Shaping an antibody interface against a TerB family protein

The surface covered by this antibody was a mostly helical patch on a TerB family tellurite resistance protein from Oscillatoriales. It combined leucine, isoleucine and phenylalanine side chains with polar neighbours and a short adjoining loop. Every structure described here, and every gain, loss or lack of change, was estimated by computation and not measured.

Target sequence: MLWSEQNKPNVTINQMVNRVITSGKLSRREHLQLTSAILCGKNITDEEQHQINQIFDFLQIRKIKLVDDNYYS

Starting antibody Fv: VH: EVQLVQSGAEVKKPGSSVKVSCKASGGTATYYYYSWVRQAPGQGLEWMGGIFNVGGLTNYAQKFQGRVTITADESTSTAYMELSSLRSEDTAVYYCARSDYEDGQFGAASWGQGTLVTVSS VL: NFMLTQPHSVSESPGKTVTISCTRSSGSITDSNVYWYQQRPGSAPTTVIYRDSNRPSGVPDRFSGSIDSSSNSASLTISGLKTEDEADYYCQSLDSSINNFVFGGGTKLTVL

Structure prediction before any mutation:
Amino acid sequence: MLWSEQNKPNVTINQMVNRVITSGKLSRREHLQLTSAILCGKNITDEEQHQINQIFDFLQIRKIKLVDDNYYS
Amino acid sequence: EVQLVQSGAEVKKPGSSVKVSCKASGGTATYYYYSWVRQAPGQGLEWMGGIFNVGGLTNYAQKFQGRVTITADESTSTAYMELSSLRSEDTAVYYCARSDYEDGQFGAASWGQGTLVTVSS
Amino acid sequence: NFMLTQPHSVSESPGKTVTISCTRSSGSITDSNVYWYQQRPGSAPTTVIYRDSNRPSGVPDRFSGSIDSSSNSASLTISGLKTEDEADYYCQSLDSSINNFVFGGGTKLTVL
Repeated sequence: MLWSEQNKPNVTINQMVNRVITSGKLSRREHLQLTSAILCGKNITDEEQHQINQIFDFLQIRKIKLVDDNYYS
Repeated sequence: EVQLVQSGAEVKKPGSSVKVSCKASGGTATYYYYSWVRQAPGQGLEWMGGIFNVGGLTNYAQKFQGRVTITADESTSTAYMELSSLRSEDTAVYYCARSDYEDGQFGAASWGQGTLVTVSS
Repeated sequence: NFMLTQPHSVSESPGKTVTISCTRSSGSITDSNVYWYQQRPGSAPTTVIYRDSNRPSGVPDRFSGSIDSSSNSASLTISGLKTEDEADYYCQSLDSSINNFVFGGGTKLTVL
């Protein structure tokens, strides 16, 4: 087991959004995570809200595709 | 403020299915979340599941997983809840509720008037 | 998974103040927004408090919501009680670990 995996924090919303925009793919788990963050309504910065809205806009215009979780892992 | 009107009462036999509709009007939000909530006679409110219109993301309470299907048709502003394999204990009033996302936050939920579903032999 | 516990019933006289508690069994009450709904007999629920302490338009300012992190609870406070306040009251919050909304068991308010 790599100690670096044990010590890394979970990815931030910023890191997830940047990866999703680059790859054009959002997993169902990630979609649920973003939706849950908005539904919870706590601890979301203005920048994070903007980034999440950008992902939702891109989903609606199909710039980003929903994909199944971890099929290749 | 969005207003929600649900389909009329239904009487069903055990083993059948029911599909309840919830038509929204007056809402202007781009993003919104529908919940389906039921209330058996003399009981409290029970969350069944919901749908976020962006990407059609659904989530269901574990109790109903496999029996409930929630959908939304944006062209008619209508959400649906279908419950299959009905039993007598599914007799309840079924409510839809909707919260609109504006200015980075969900607002107060608006509630439909409720739909009585009676399951009897 | 957590539960939200409410007293089964509360009562108080007209003109007085009542507080209805909503205690979260595990995790922090501050992890998610808390919502409060009023349900009069024979009627659909209506929202009286959203996002912990906000009132929808049309809800009197004698309804207020608050959070107490030390007791891990939310409270709905109704001052200047009126007979039309007789209803069932439910709190609700999201369990983000399973993305399920959780309702409290409900509180019957009687105005004597």

Antibody residues carry the prefix H: for the heavy chain or L: for the light chain, and target residues have no prefix. Numbering is sequential along each chain. Each step made one mutation in the parent sequence, meaning the best design up to that point, and was compared with it.

The first step put valine in place of H:Phe52, a CDR-H2 residue whose ring rested against Thr35 and Phe56 of the target. Predicted binding was reduced, and phenylalanine stayed. Valine still reached Thr35 but not Phe56, and nearby H:Val54 also lost contact with Phe56. The smaller side chain probably could not span this part of the surface.

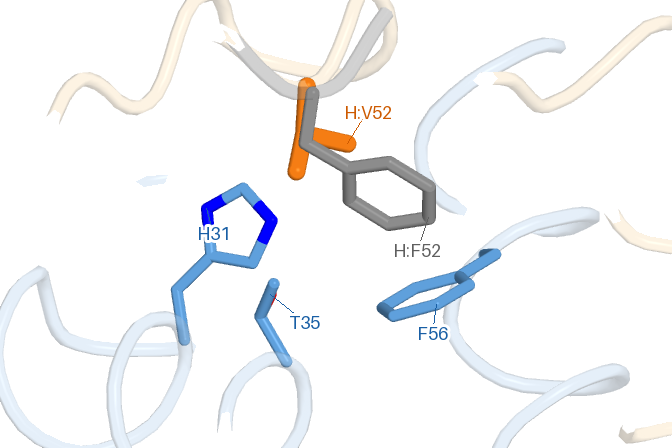
Valine in place of H:Phe52, with the old side chain in gray, the new one in orange, and target residues His31, Thr35 and Phe56 in blue. The close-ups each come from a single predicted structure, whose polar contacts are dashed; a bond that most other predictions lack is treated as absent in the text.

The second step tried glutamine in place of H:Phe52, again removing the ring that lay on Thr35 and Phe56. This variant was predicted to bind far worse and was dropped. Glutamine touched only Thr35, while H:Val54 lost both its Phe56 contact and its backbone hydrogen bond to His31. Burying a polar amide may have added to the cost of the missing ring.

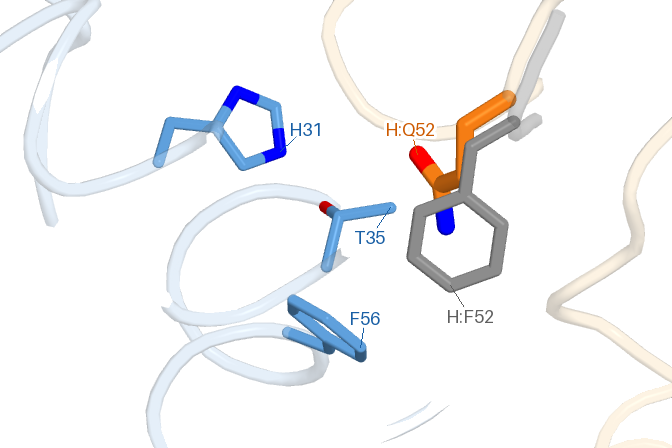
Glutamine in place of H:Phe52, with target residues His31, Thr35 and Phe56.

Next came leucine in place of L:Asn99, which sat in CDR-L3, touching Leu32 and hydrogen bonding to Ser36. Predicted binding was improved, and the mutation entered the parent sequence. Leucine gave up the hydrogen bond but lay against Leu32, Ser36 and Leu39. Elsewhere, H:Leu57 and the backbone of H:Thr58 engaged Arg28, and L:Ser96 met Cys40. A nonpolar side chain between the target's leucines was apparently worth more than the polar bond it displaced.

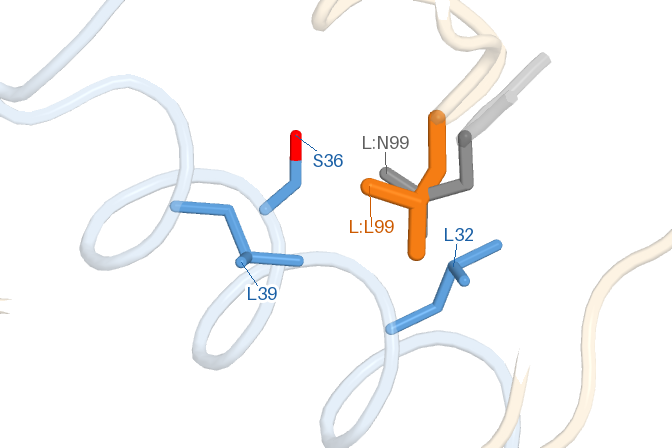
Leucine in place of L:Asn99, with target residues Leu32, Ser36 and Leu39.

The fourth step introduced phenylalanine in place of H:Tyr33, a CDR-H1 residue in contact with Leu39. The change was computed to be favorable and was carried forward. Phenylalanine touched the same leucine, so the contacts alone did not explain the gain. The two residues differ only by a hydroxyl group, which may have been costly to keep beside a nonpolar side chain.

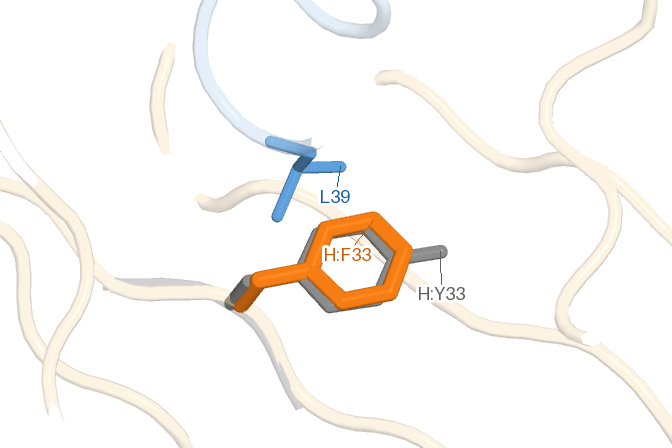
Phenylalanine in place of H:Tyr33, beside target residue Leu39.

In CDR-L1, alanine was tried in place of L:Asn33, which hydrogen bonded to the backbone of Cys40 through both its own backbone and its side chain. Predicted binding was essentially unchanged, so asparagine remained. Alanine kept the backbone bond and touched Gly41, and the backbone of L:Thr30 gained a bond to Asn43. The side-chain bond seemed to be either minor or easily compensated.

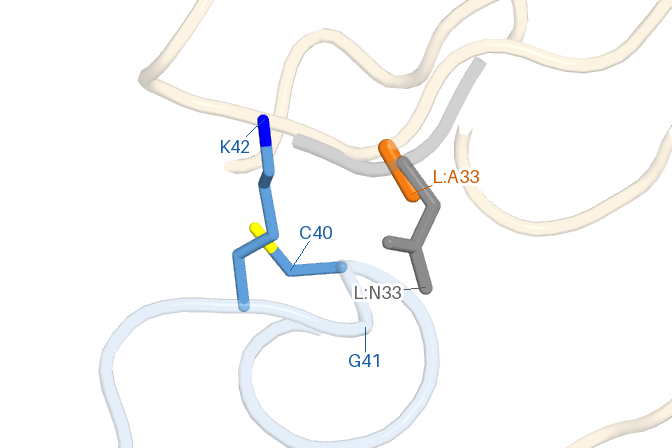
Alanine in place of L:Asn33, with target residues Cys40, Gly41 and Lys42.

The sixth step put leucine in place of H:Asp103, a CDR-H3 residue that only grazed Gln49. The variant was about level by the score and was not adopted. Leucine found no lasting contact with the target, which suggested that the added hydrophobic surface had nothing to settle against.

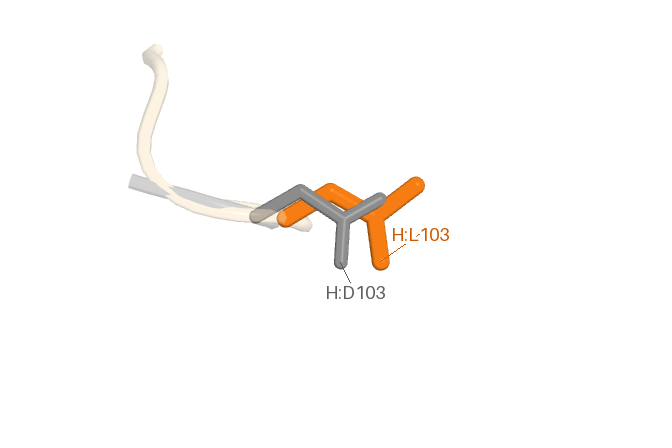
Leucine in place of H:Asp103, with no target residue near enough to be drawn.

Glutamine was then tested in place of H:Ser99, another CDR-H3 residue, which had no consistent contact with the target. There was no clear predicted gain or loss, and the parent sequence stood. The longer side chain just reached Leu39, but a polar amide presumably had little to offer a leucine.

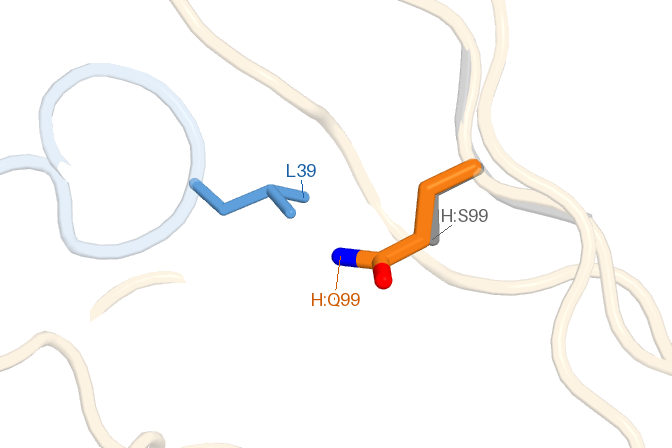
Glutamine in place of H:Ser99, near target residue Leu39.

The eighth step tried leucine in place of H:Ser99, the same serine that stood clear of the target. This design was predicted to bind better and became the parent sequence. Leucine only brushed Leu39, and the side chain of L:Asn33 lost its bond to Cys40, so the contacts gave little explanation. Since glutamine had reached the same residue without benefit, nonpolar character may have mattered, perhaps by filling space at the base of the antibody loop.

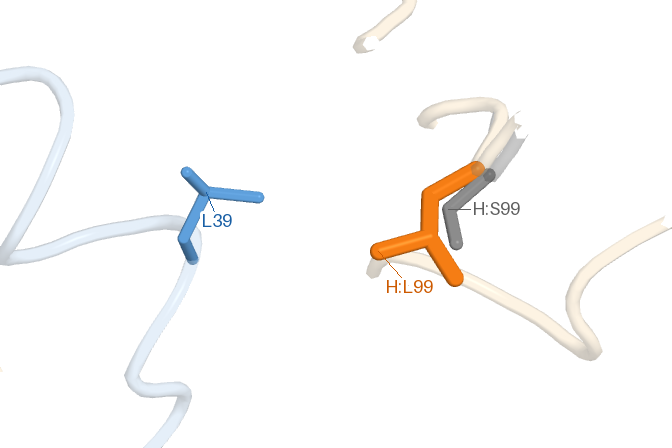
Leucine in place of H:Ser99, near target residue Leu39.

Back in CDR-L3, histidine went in place of L:Ser96, which touched Cys40 and made a backbone hydrogen bond to Ser36. The effect was computed to be neutral, and serine was retained. Histidine preserved both interactions, as might be expected where the hydrogen bond does not involve the side chain.

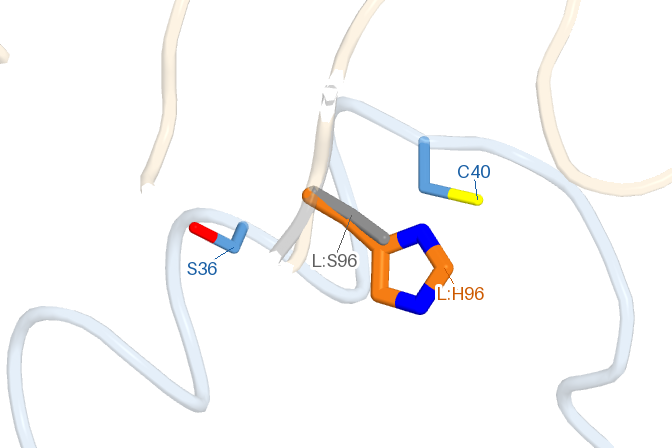
Histidine in place of L:Ser96, with target residues Ser36 and Cys40.

The tenth step put aspartate in place of L:Thr30, a CDR-L1 residue in glancing contact with Lys42 and Asn43. Predicted binding stayed about the same, and the mutation was left out. Aspartate remained just as peripheral, although L:Asn33 recovered its side-chain bond to Cys40. No salt bridge formed with Lys42, possibly because both charges stayed surrounded by water.

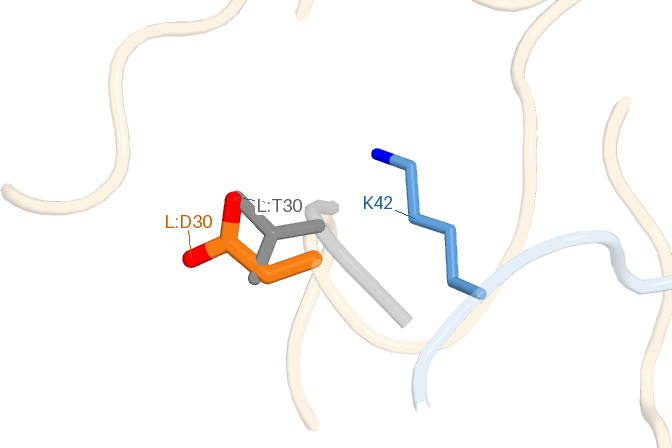
Aspartate in place of L:Thr30, near target residue Lys42.

Isoleucine was next placed in CDR-H3, in place of H:Phe106, whose ring covered Ile38 and Leu39. The result was a predicted loss, so the ring was kept. Isoleucine held on to Leu39 alone, while H:Phe52 picked up contact with Ile38. In CDR-H1, H:Thr30 lost its backbone bond to Gln60, and H:Tyr31 left Asn53 and bonded to the backbone of Asp57. The smaller side chain probably filled the space less well, with effects that spread to a neighbouring loop.

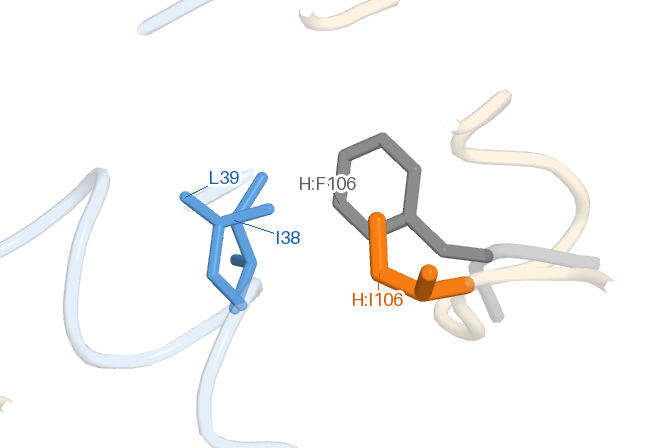
Isoleucine in place of H:Phe106, with target residues Ile38 and Leu39.

The twelfth step put histidine in place of H:Phe52, which still lay against Thr35 and Phe56. The variant was far inferior by the score and was set aside. Histidine kept both contacts and even added a hydrogen bond to Thr35, but CDR-H1 again lost its hold on Gln60 and Asn53. Taken with valine and glutamine, this suggested that the position needed both bulk and nonpolar character, which a smaller, polar ring could not supply.

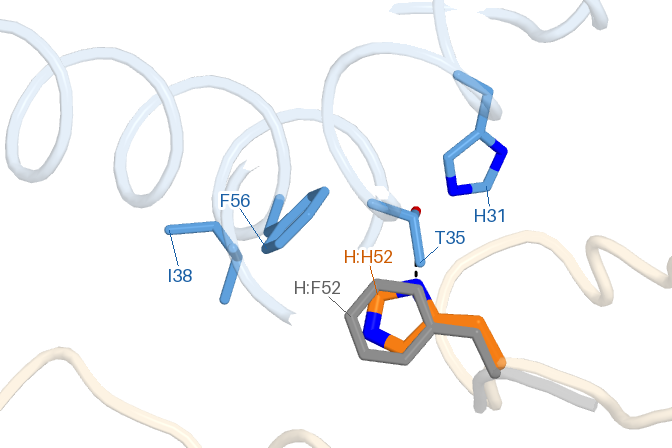
Histidine in place of H:Phe52, with target residues His31, Thr35, Ile38 and Phe56.

Further along CDR-H2, arginine was tried in place of H:Thr58, whose backbone hydrogen bonded to Arg28. Predicted binding hardly moved, and threonine stayed. The backbone bond persisted and no new contact appeared. The added positive charge was presumably far enough from the target's arginine to avoid much repulsion.

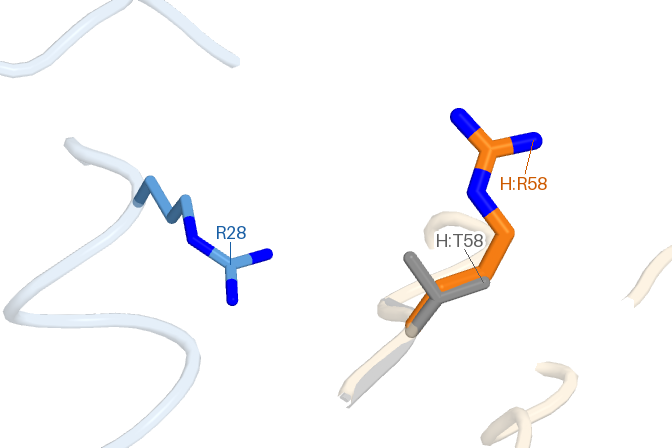
Arginine in place of H:Thr58, near target residue Arg28.

The fourteenth step introduced isoleucine in place of H:Phe33, which leaned on Leu39. Predicted binding was greatly reduced, and the parent sequence kept phenylalanine. Isoleucine still touched Leu39, but H:Thr30 parted from Gln60 and H:Tyr31 from Asn53. New contacts elsewhere, including H:Tyr101 with Phe56, did not make up the difference. With both tyrosine and phenylalanine having a flat ring that isoleucine lacks, the ring may have helped to position CDR-H1.

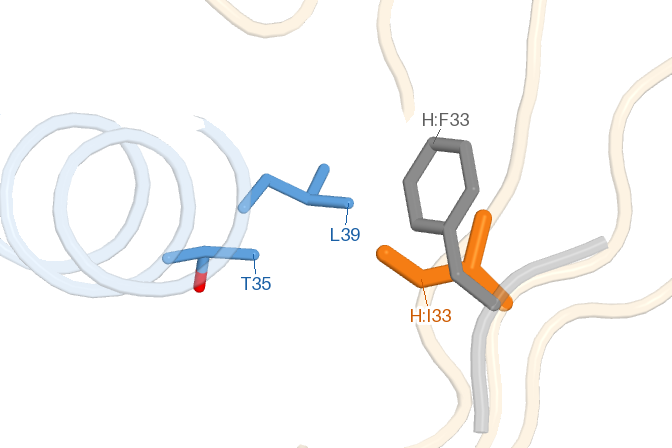
Isoleucine in place of H:Phe33, with target residues Thr35 and Leu39.

Tryptophan then went in place of L:Asn33, which at this stage touched Gly41 and shared a backbone-to-backbone hydrogen bond with Cys40. The mutation was computed to make little difference and was not kept. Tryptophan spread over Cys40, Gly41 and Lys42, and its side chain took over from its backbone in bonding to Cys40. H:Tyr101 also gained a bond to Gln49. As alanine had been neutral too, side-chain size seemed to matter little beside this target loop.

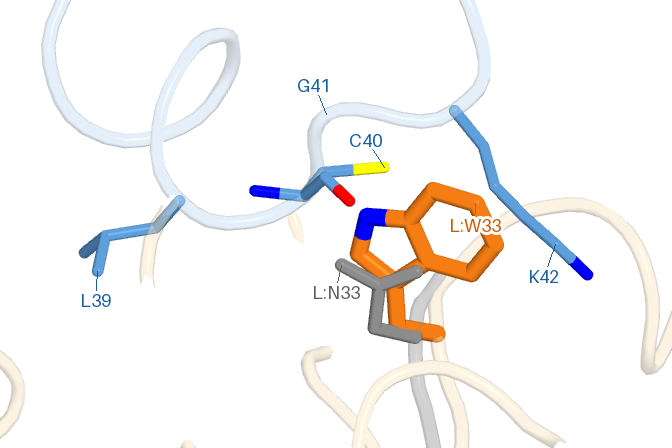
Tryptophan in place of L:Asn33, with target residues Leu39, Cys40, Gly41 and Lys42.

The sixteenth step put leucine in place of L:Ser97, a CDR-L3 residue that skimmed Ser4. The variant was predicted to bind about as well as the parent sequence, which was retained. Leucine made only faint contact with Asn7 and Leu32, probably burying too little surface to count.

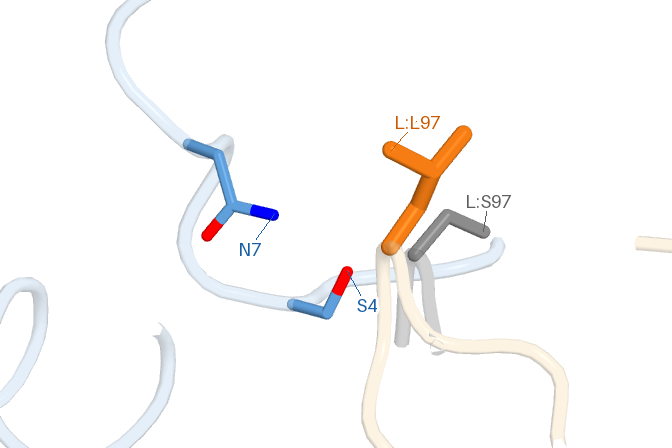
Leucine in place of L:Ser97, with target residues Ser4 and Asn7.

Leucine was also tried in place of H:Val54, which nestled against Phe56, Leu59 and Gln60 while its backbone bonded to His31. This was computed to be unfavorable, and valine remained. Leucine kept all of those partners, and H:Tyr101 and CDR-L1 gained contacts, but the CDR-H1 links to Gln60 and Asn53 disappeared. The longer side chain may have crowded a site that valine already filled.

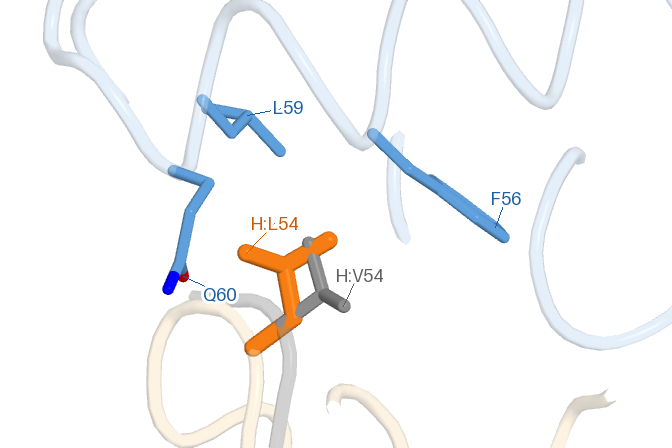
Leucine in place of H:Val54, with target residues Phe56, Leu59 and Gln60.

The eighteenth step put glutamate in place of L:Ser32, a CDR-L1 residue lying at the fringe of Cys40 and Lys42. Predicted binding was effectively unchanged, and the mutation was not taken up. Glutamate bonded to Lys42 through its backbone, as did L:Thr30, without forming a salt bridge. Meanwhile L:Asn33 traded contact with Gly41 for Lys42, and L:Ser96 lost Cys40. The gains and losses around this loop appeared to cancel.

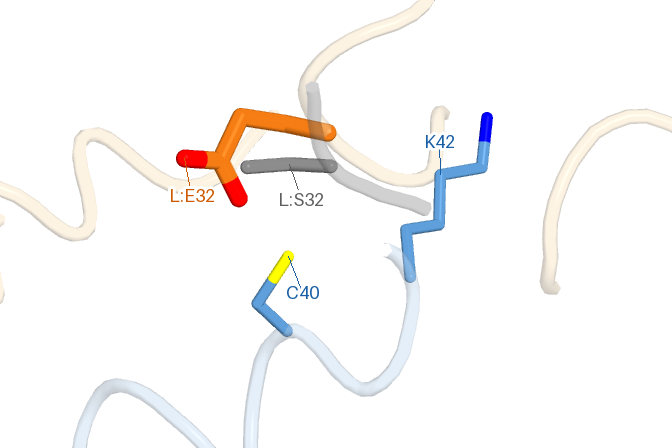
Glutamate in place of L:Ser32, with target residues Cys40 and Lys42.

The best design overall was the one reached at the eighth step, carrying leucine in place of L:Asn99, phenylalanine in place of H:Tyr33 and leucine in place of H:Ser99. It was predicted to bind far better than the starting antibody, and its interface was modelled with confidence.

Final antibody Fv: VH: EVQLVQSGAEVKKPGSSVKVSCKASGGTATYYFYSWVRQAPGQGLEWMGGIFNVGGLTNYAQKFQGRVTITADESTSTAYMELSSLRSEDTAVYYCARLDYEDGQFGAASWGQGTLVTVSS VL: NFMLTQPHSVSESPGKTVTISCTRSSGSITDSNVYWYQQRPGSAPTTVIYRDSNRPSGVPDRFSGSIDSSSNSASLTISGLKTEDEADYYCQSLDSSILNFVFGGGTKLTVL

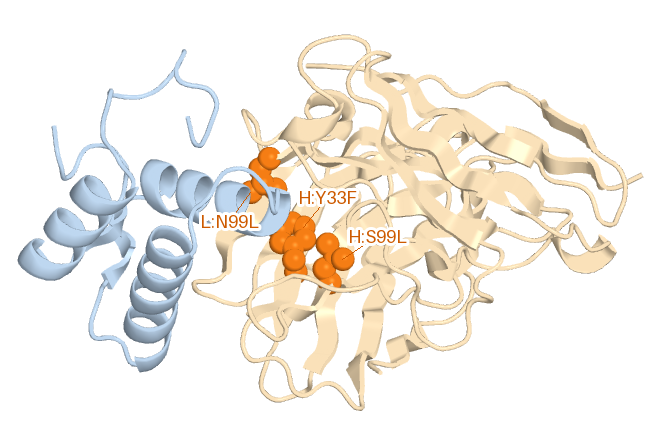
The whole final complex, with the target in pale blue, the antibody in pale orange and the side chains that differ from the start as orange spheres.

Against this target, the predictions favored well-fitted nonpolar side chains over the helical patch formed by Leu32, Thr35, Ile38, Leu39 and Phe56. Leu39 was the hub, surrounded by H:Phe33, H:Phe106, L:Leu94, L:Leu99 and L:Phe101, with H:Leu99 at its edge. Among the residues tried, the preferred ones were phenylalanine at H:33, H:52 and H:106, leucine at L:99 and H:99, and the compact valine at H:54.

Polar contacts framed this core in the model. H:Thr58 and H:Asn59 bonded to Arg28, and L:Asp52 formed a salt bridge with Lys42, although its contribution was never tested. H:Thr30 bonded to Gln60, and H:Tyr31 to Asn53 and Asp57. The links to Gln60 and Asn53 vanished in several variants with predicted losses, so they appeared worth preserving, though no mutation isolated their role.

The predictions argued against replacing the core rings with branched aliphatic residues, enlarging H:Val54, or putting a polar side chain at H:52. At the rim, and where the antibody bonded through its backbone, added charge or bulk was tolerated but brought no predicted gain. What the predictions favored was a closer match of shape and polarity at the centre of the patch.